Student: Which surface of the target does this nanobody cover? The target is the bacterial UPF0235 protein ENU89_01945.

Target sequence: MKLRVRVQPGARKDEILGFREGILWVKVSAPPIEGKANGRLIDLLSKRLSIPKSRIRIVRGETSRNKELEIEGLGEDEVFGALGSGDKVS

Starting nanobody: QVQLVESGGGLVQAGGSLRLSCAASGSTSSILGMGWYRQAPGKQRDFLAVINVGGEVLYADSVKGRFTISRDNAKNTAYLQMNSLKVEDTAVYYCAAWAVIGRLRIYWGQGTQVTVSS

This is the structural model for those sequences.
């Protein structure tokens, strides 16, 4: 499935801000330096979705804050159900 | 573990309404989202609606405008309000929950029958 993401680099910690008009808003704790923010984004989503990083590819906007990702092995319903604003602590 | 129990199914005439409930128990603080699916005889299970922990919702095009998903976080219960029901809405309706227990897992209820008569 394709996931549209808006990335804010340079945050104090990683944070999923939730969906706004079908776009996932995410803060990452990496500087706005080529490759570092992208790597942090992929790490964050890999952990939250419990899928290997190889299943997450940036297919558009590699150097833009507005990105399009391809996520393999999960449907839109599964991705949407697992990603939302605020982390729940057990 | 998370256990899901659906209720509110039954027989309803076309044009009518039903409200399904899905009560979650167990490790409910680990739930990231809840959703509704249905399966008619001889068909694959279809996605209907999902609500995530942020309160954001996604609907399948086939039910948008007729079905409404909601959640009561205090009761760990998701609801599906179904309006303007059609005979083709006849199916077993399943609740699902996404939770992180070691890793992301999906839990299913046993289903509740909804039958829409003309």
């Amino acid at each position: 499935m394709k996931l549209r993401v808006r990335v804010q680099p340079g945050a104090r910690k990683d944070e999923i801000l939730g969906f706004r008009e079908g776009i996932l808003w995410v803060k990452v704790s990496a500087p706005p330096i080529e490759g570092k923010a992208n790597g942090r984004l992929i790490d964050l989503l890999s952990k939250r979705l419990s899928i290997p990083k190889s299943r997450i590819r940036i297919v558009r906007g590699e150097t833009s804050r507005n990105k399009e990702l391809e996520i393999e092995g999960l449907g839109e319903d599964e991705v949407f159900g697992a990603l939302g604003s605020g982390d729940k602590v057990s | 573990q998370v256990q899901l129990v659906e209720s509110g199914g039954g027989l309803v005439q076309a044009g009518g309404s039903l409200r399904l409930s899905c009560a979650a128990s167990g490790s409910t603080s680990s739930i990231l989202g809840m959703g509704w699916y249905r399966q008619a005889p001889g068909k694959q299970r279809d996605f209907l609606a999902v609500i995530n922990v942020g309160g954001e919702v996604l609907y399948a095009d086939s039910v948008k405008g007729r079905f409404t998903i909601s959640r009561d976080n205090a009761k760990n219960t998701a609801y599906l309000q179904m309006n303007s029901l059609k005979v083709e809405d006849t199916a077993v309706y399943y609740c699902a929950a996404w939770a992180v227990i070691g890793r992301l897992r999906i839990y299913w209820g046993q289903g509740t029958q909804v039958t829409v008569s003309s």

Tutor: Mainly the target's helix from Glu76 to Leu83 and the loop after it, flanked by Lys47 to Ser50 and by Phe19 to Glu21. Numbering runs sequentially along each chain, with no antibody scheme. All structures and binding outcomes here are predictions from modeled complexes, not measurements.

Student: Taking the best design so far as the parent each time, how is binding affected by L32T/N52V/L58V in the nanobody?

Tutor: Very negatively, the predictions say. In the parent, CDR1 Leu32 rests on target Ala82, while in CDR2, Asn52 meets target Phe80 and Gly84, and Leu58 meets target Glu76 and Phe80. The variant has no reliable pose, and no single swap can be blamed.

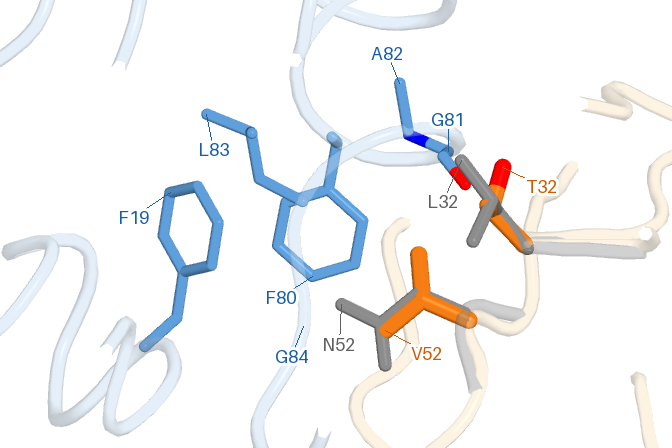
N52V and L32T are overlaid on the parent's pose near target Phe80, Ala82 and Gly84, with old side chains gray, new ones orange and target residues blue. Throughout, dashed lines are the polar contacts of just the one model drawn; some don't hold up in repeat predictions, and the text doesn't count them.

Student: Is the G33K/R103I variant predicted to bind worse than the parent?

Tutor: Yes, far worse, with no dependable placement. CDR1 Gly33 normally makes a backbone-to-backbone hydrogen bond with target Gly81, whereas CDR3 Arg103 only grazes target Ser50. Lysine may crowd that close backbone approach.

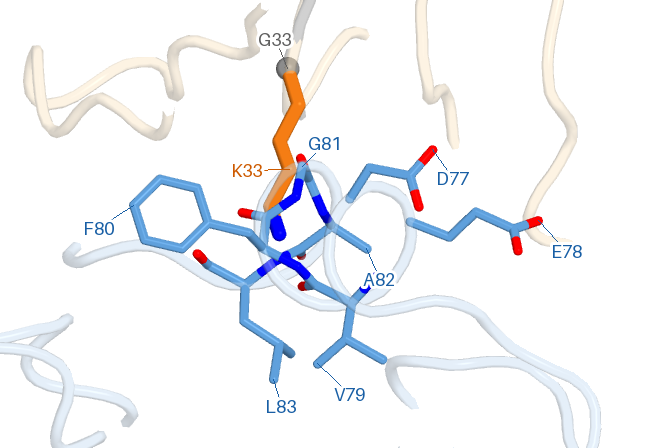
G33K is overlaid on the parent's pose by target Phe80, Gly81 and Ala82.

Student: Describe how G33E binds compared with the parent.

Tutor: It is predicted to bind much more weakly, and finds no convincing pose. This swap alone suffices. Since variants with either charge fail, the likely problem is fitting a side chain so near target Gly81.

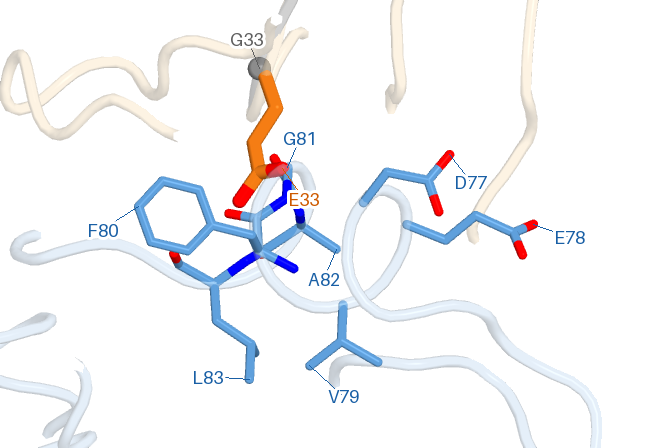
G33E is overlaid on the parent's pose along target Asp77 to Leu83.

Student: What does G54Y/W98L do to the interaction?

Tutor: It greatly loosens the modeled interaction, leaving the pose uncertain. CDR2 Gly54 only brushes target Ser85, but CDR3 Trp98 lies against target Glu78 and Gly81. Losing that broad ring could be costly, as could tyrosine's added bulk.

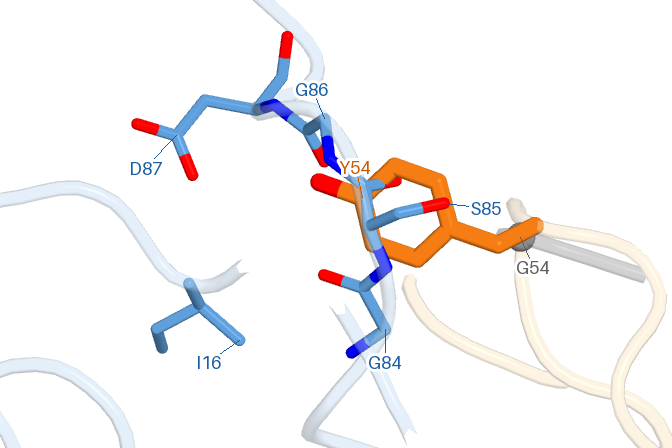
G54Y is overlaid on the parent's pose near target Gly84 to Asp87.

Student: I only have budget for variants that improve binding. Does L32N/V57I/V100Y qualify?

Tutor: It qualifies; predicted binding goes up, and it becomes the parent. Asn32 keeps leucine's contact with target Ala82 and adds hydrogen bonds to that residue's backbone and to target Asp87. In CDR3, where valine had no steady partner, Tyr100 leans on target Arg48 and Lys88 and hydrogen-bonds to the Arg48 and Ala82 backbones. The binder's Trp98 also reaches target Ala82, while CDR2 position 57 still only skims target Phe80. The new polar groups plausibly help, though the credit can't be divided.

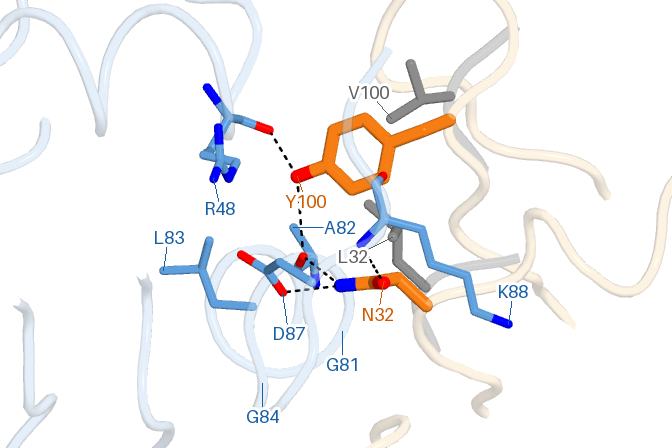
L32N and V100Y are shown with target Arg48, Ala82, Asp87 and Lys88.

Student: How is binding affected by L58F/L104Y?

Tutor: Very negatively in the model, which gives no trustworthy pose. CDR3 Leu104 normally sits against target Leu49 and Ala82, its backbone bonded to target Ser50. Aromatic rings may be too bulky there or at the binder's position 58, beside target Glu76 and Phe80.

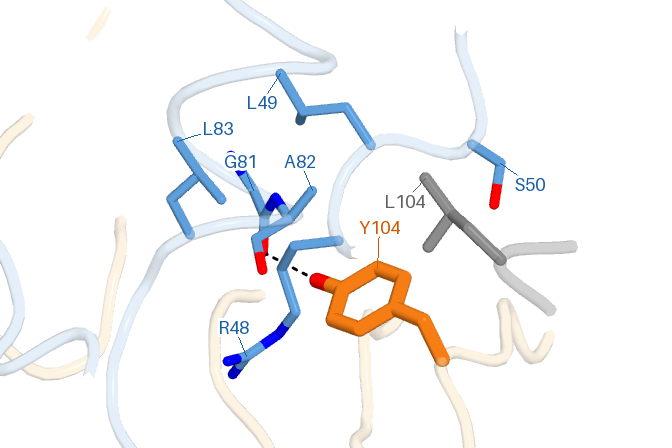
L104Y is shown near target Leu49, Ser50 and Ala82.

Student: Is L104M worse than the parent?

Tutor: No, it is predicted to be better, and is carried forward. Met104 keeps the bond to target Ser50 and the contact with Ala82, though not with Leu49. The binder's Arg103 settles onto target Ser50, but its Asn52 and Tyr100 each lose a hydrogen bond. Flexible methionine may fit more easily; the contacts don't clearly explain the gain.

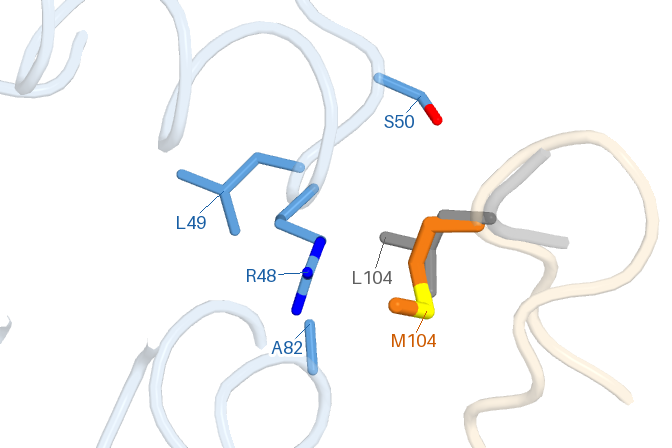
L104M is shown with target Leu49, Ser50 and Ala82.

Student: How does N32I/Y100H compare with the parent?

Tutor: It is expected to bind more weakly. Ile32 touches target Ala82 but lacks asparagine's hydrogen bond, and His100 only grazes target Lys47 and Arg48, where tyrosine rested on Arg48. The bond between binder Gly33 and target Gly81 also disappears, suggesting that CDR1 is less well seated.

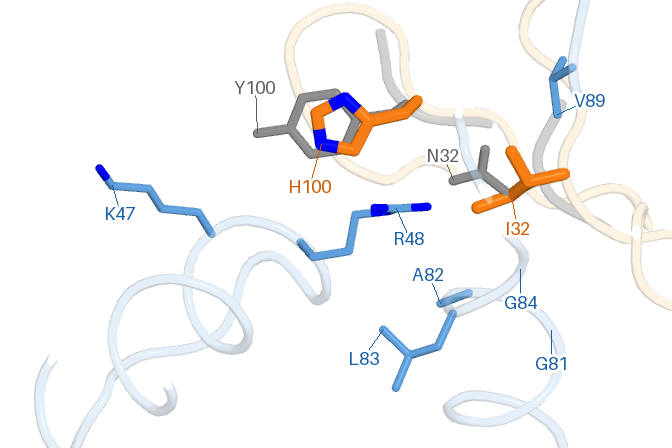
N32I and Y100H are shown with target Lys47, Arg48, Gly81 and Ala82.

Student: Say what N32L/W98L does to the interaction.

Tutor: It sharply loosens the predicted interaction, and no firm pose emerges. Leucine can't replace Asn32's hydrogen bond to target Ala82, and offers less surface than Trp98 to target Glu78, Gly81 and Ala82. The starting design holds a pose with Leu32, so suspicion falls more on W98L.

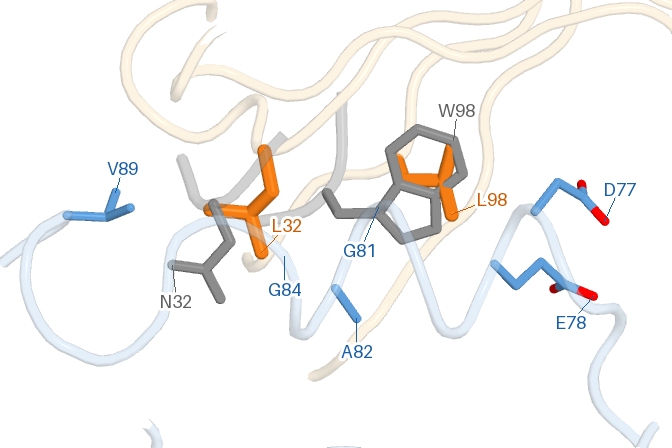
W98L and N32L are overlaid on the parent's pose near target Glu78, Gly81 and Ala82.

Student: Does G33L/N52G/R103S earn a place in my budget?

Tutor: It doesn't; predicted binding drops steeply, with no credible pose. Leucine may obstruct the approach to target Gly81, while the other swaps remove side chains that met target Phe80, Gly84 and Ser50.

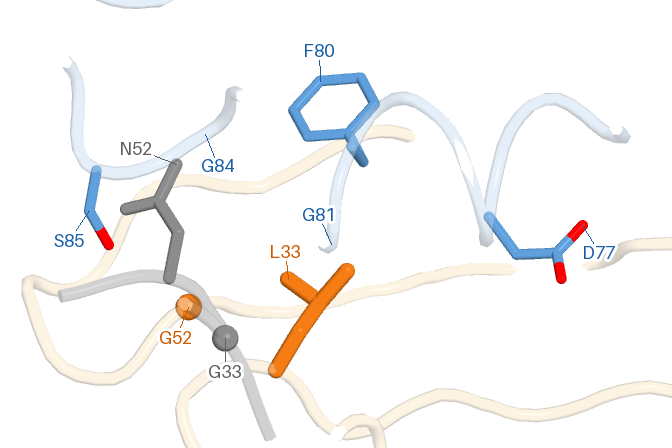
G33L and N52G are overlaid on the parent's pose near target Phe80, Gly81 and Gly84.

Student: How is binding affected by I57A/R103G?

Tutor: Positively, by prediction, so this is the new parent. Ala57, like isoleucine, hardly touches target Phe80, and Gly103 gives up most of arginine's contact with target Ser50. Elsewhere, binder Asn32 gains contact with target Leu83 and hydrogen bonds with Gly84 and Ser85, while binder Glu56 leaves target Phe19. Trimming these side chains may let the loops settle differently.

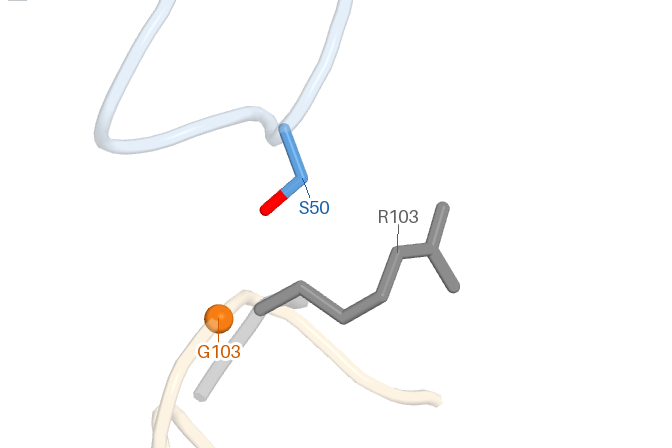
R103G is shown beside target Ser50.

Student: Is N32Y/G33N worse than the parent?

Tutor: Yes, far worse in the prediction, and the pose shifts. Asn32's hydrogen bonds to target Ala82, Gly84, Ser85 and Gly86 give way to a tyrosine that just brushes target Arg48 and Ala82. Asn33 bonds to target Gly81, Ala82 and Ser85, but binder Val50 and Asn52 lose target Phe80. The new bonds apparently can't compensate.

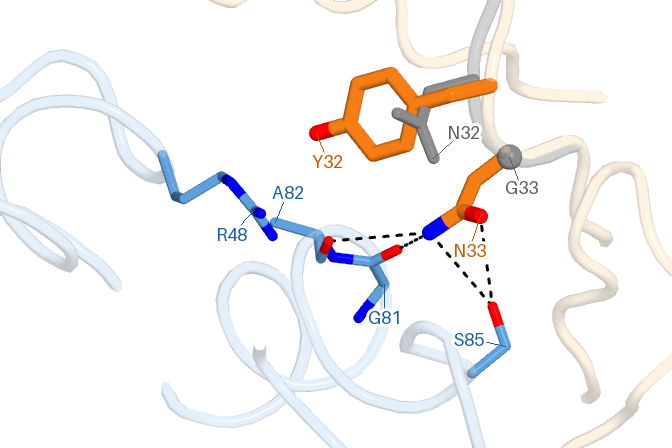
N32Y and G33N are shown near target Arg48, Gly81, Ala82 and Ser85, with the parent overlaid on the variant's pose.

Student: Describe how V53I/L58I binds.

Tutor: About as the parent does, in the model, so the parent stays. In CDR2, Ile53 keeps valine's backbone bond and contact with target Ser85 and also reaches target Val89. Ile58 adds target Phe80 to leucine's contact with Glu76. These conservative swaps add contacts without evident benefit.

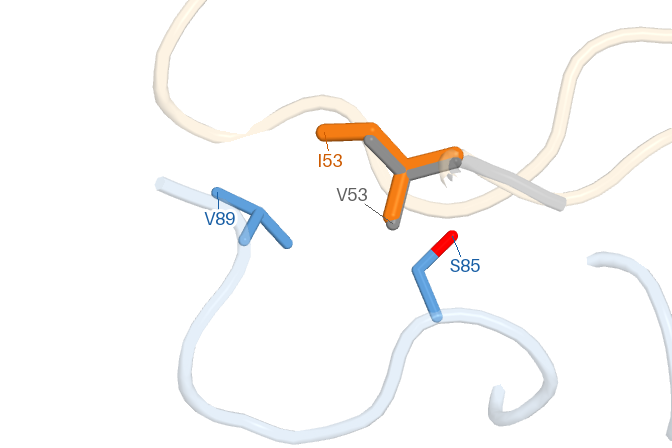
V53I is shown with target Ser85 and Val89.

Student: What does S30R/V50Y/G103W do to the interaction?

Tutor: It is predicted to loosen it greatly, with no clear pose. CDR1 Ser30 and CDR3 Gly103 only skim target Val89 and Ser50, respectively, but CDR2 Val50 sits against target Phe80. Tyrosine may overfill that space, although all three swaps add bulk.

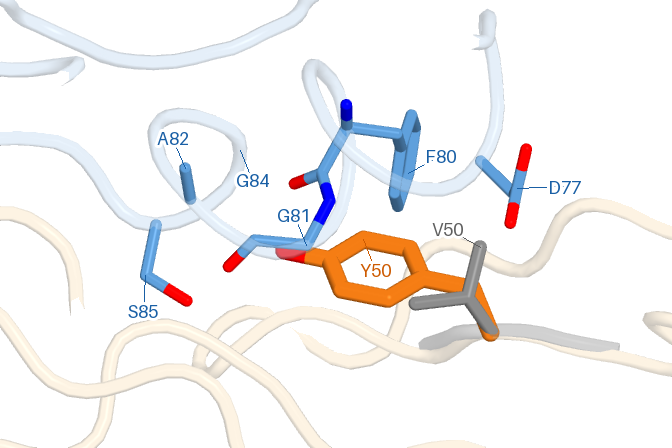
V50Y is overlaid on the parent's pose near target Asp77, Phe80 and Gly81.

Student: Does S29T/L58V/Y100H qualify for my budget?

Tutor: It doesn't; predicted binding is about flat. CDR1 position 29 remains marginal near target Val89, and Val58 touches target Phe80 as well as Glu76. His100 trades tyrosine's contacts with target Lys47 and Arg48 for a bond to the target's Ala82 backbone. That tolerance suggests N32I mattered more in N32I/Y100H, though the parent differs.

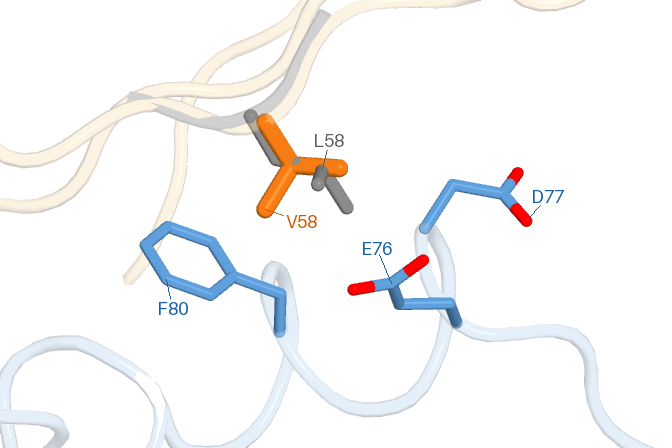
L58V is shown with target Glu76, Asp77 and Phe80.

Student: How is binding affected by L58I?

Tutor: It isn't, really, by prediction. Ile58 keeps leucine's contact with target Glu76 and adds Phe80, so the two aliphatic shapes seem interchangeable here.

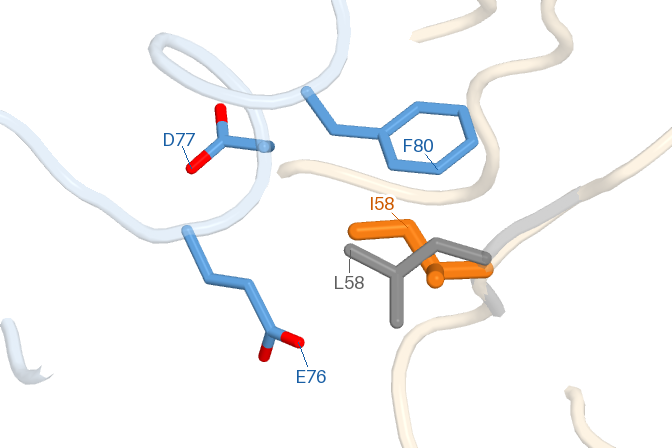
L58I is shown with target Glu76, Asp77 and Phe80.

Student: Which design comes out best?

Tutor: The one carrying L32N/V57A/V100Y/R103G/L104M. It is predicted to bind far better than the start, with a confidently modeled interface.

Final nanobody: QVQLVESGGGLVQAGGSLRLSCAASGSTSSINGMGWYRQAPGKQRDFLAVINVGGEALYADSVKGRFTISRDNAKNTAYLQMNSLKVEDTAVYYCAAWAYIGGMRIYWGQGTQVTVSS

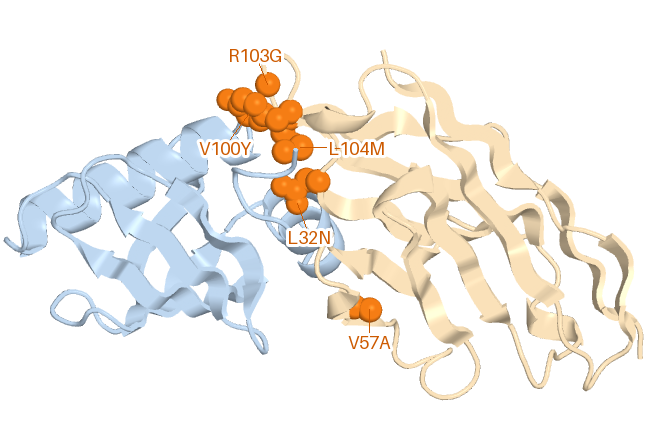
The final complex is shown with the target pale blue, the binder pale orange and side chains that differ from the start as orange spheres.

Student: So what does this target want from a binder?

Tutor: The predictions favor a close fit along its helix. On the binder, that means glycine at 33 against target Gly81, and asparagine at 32 to bond with the target backbone from Ala82 to Gly86. They favor keeping Trp98 over the helix, Val50 and Asn52 at target Phe80, and the untested framework residues Tyr37 and Phe47 at target Asp77.

Methionine is preferred to leucine at binder position 104. Tyrosine or histidine appears acceptable at 100, a branched aliphatic residue at 53 and 58, and small residues at 57 and 103. The predictions argue against any side chain at 33 and, less surely because the swaps come in groups, against replacing Asn32, shrinking Trp98 or putting aromatic rings at 50, 54, 58, 103 or 104.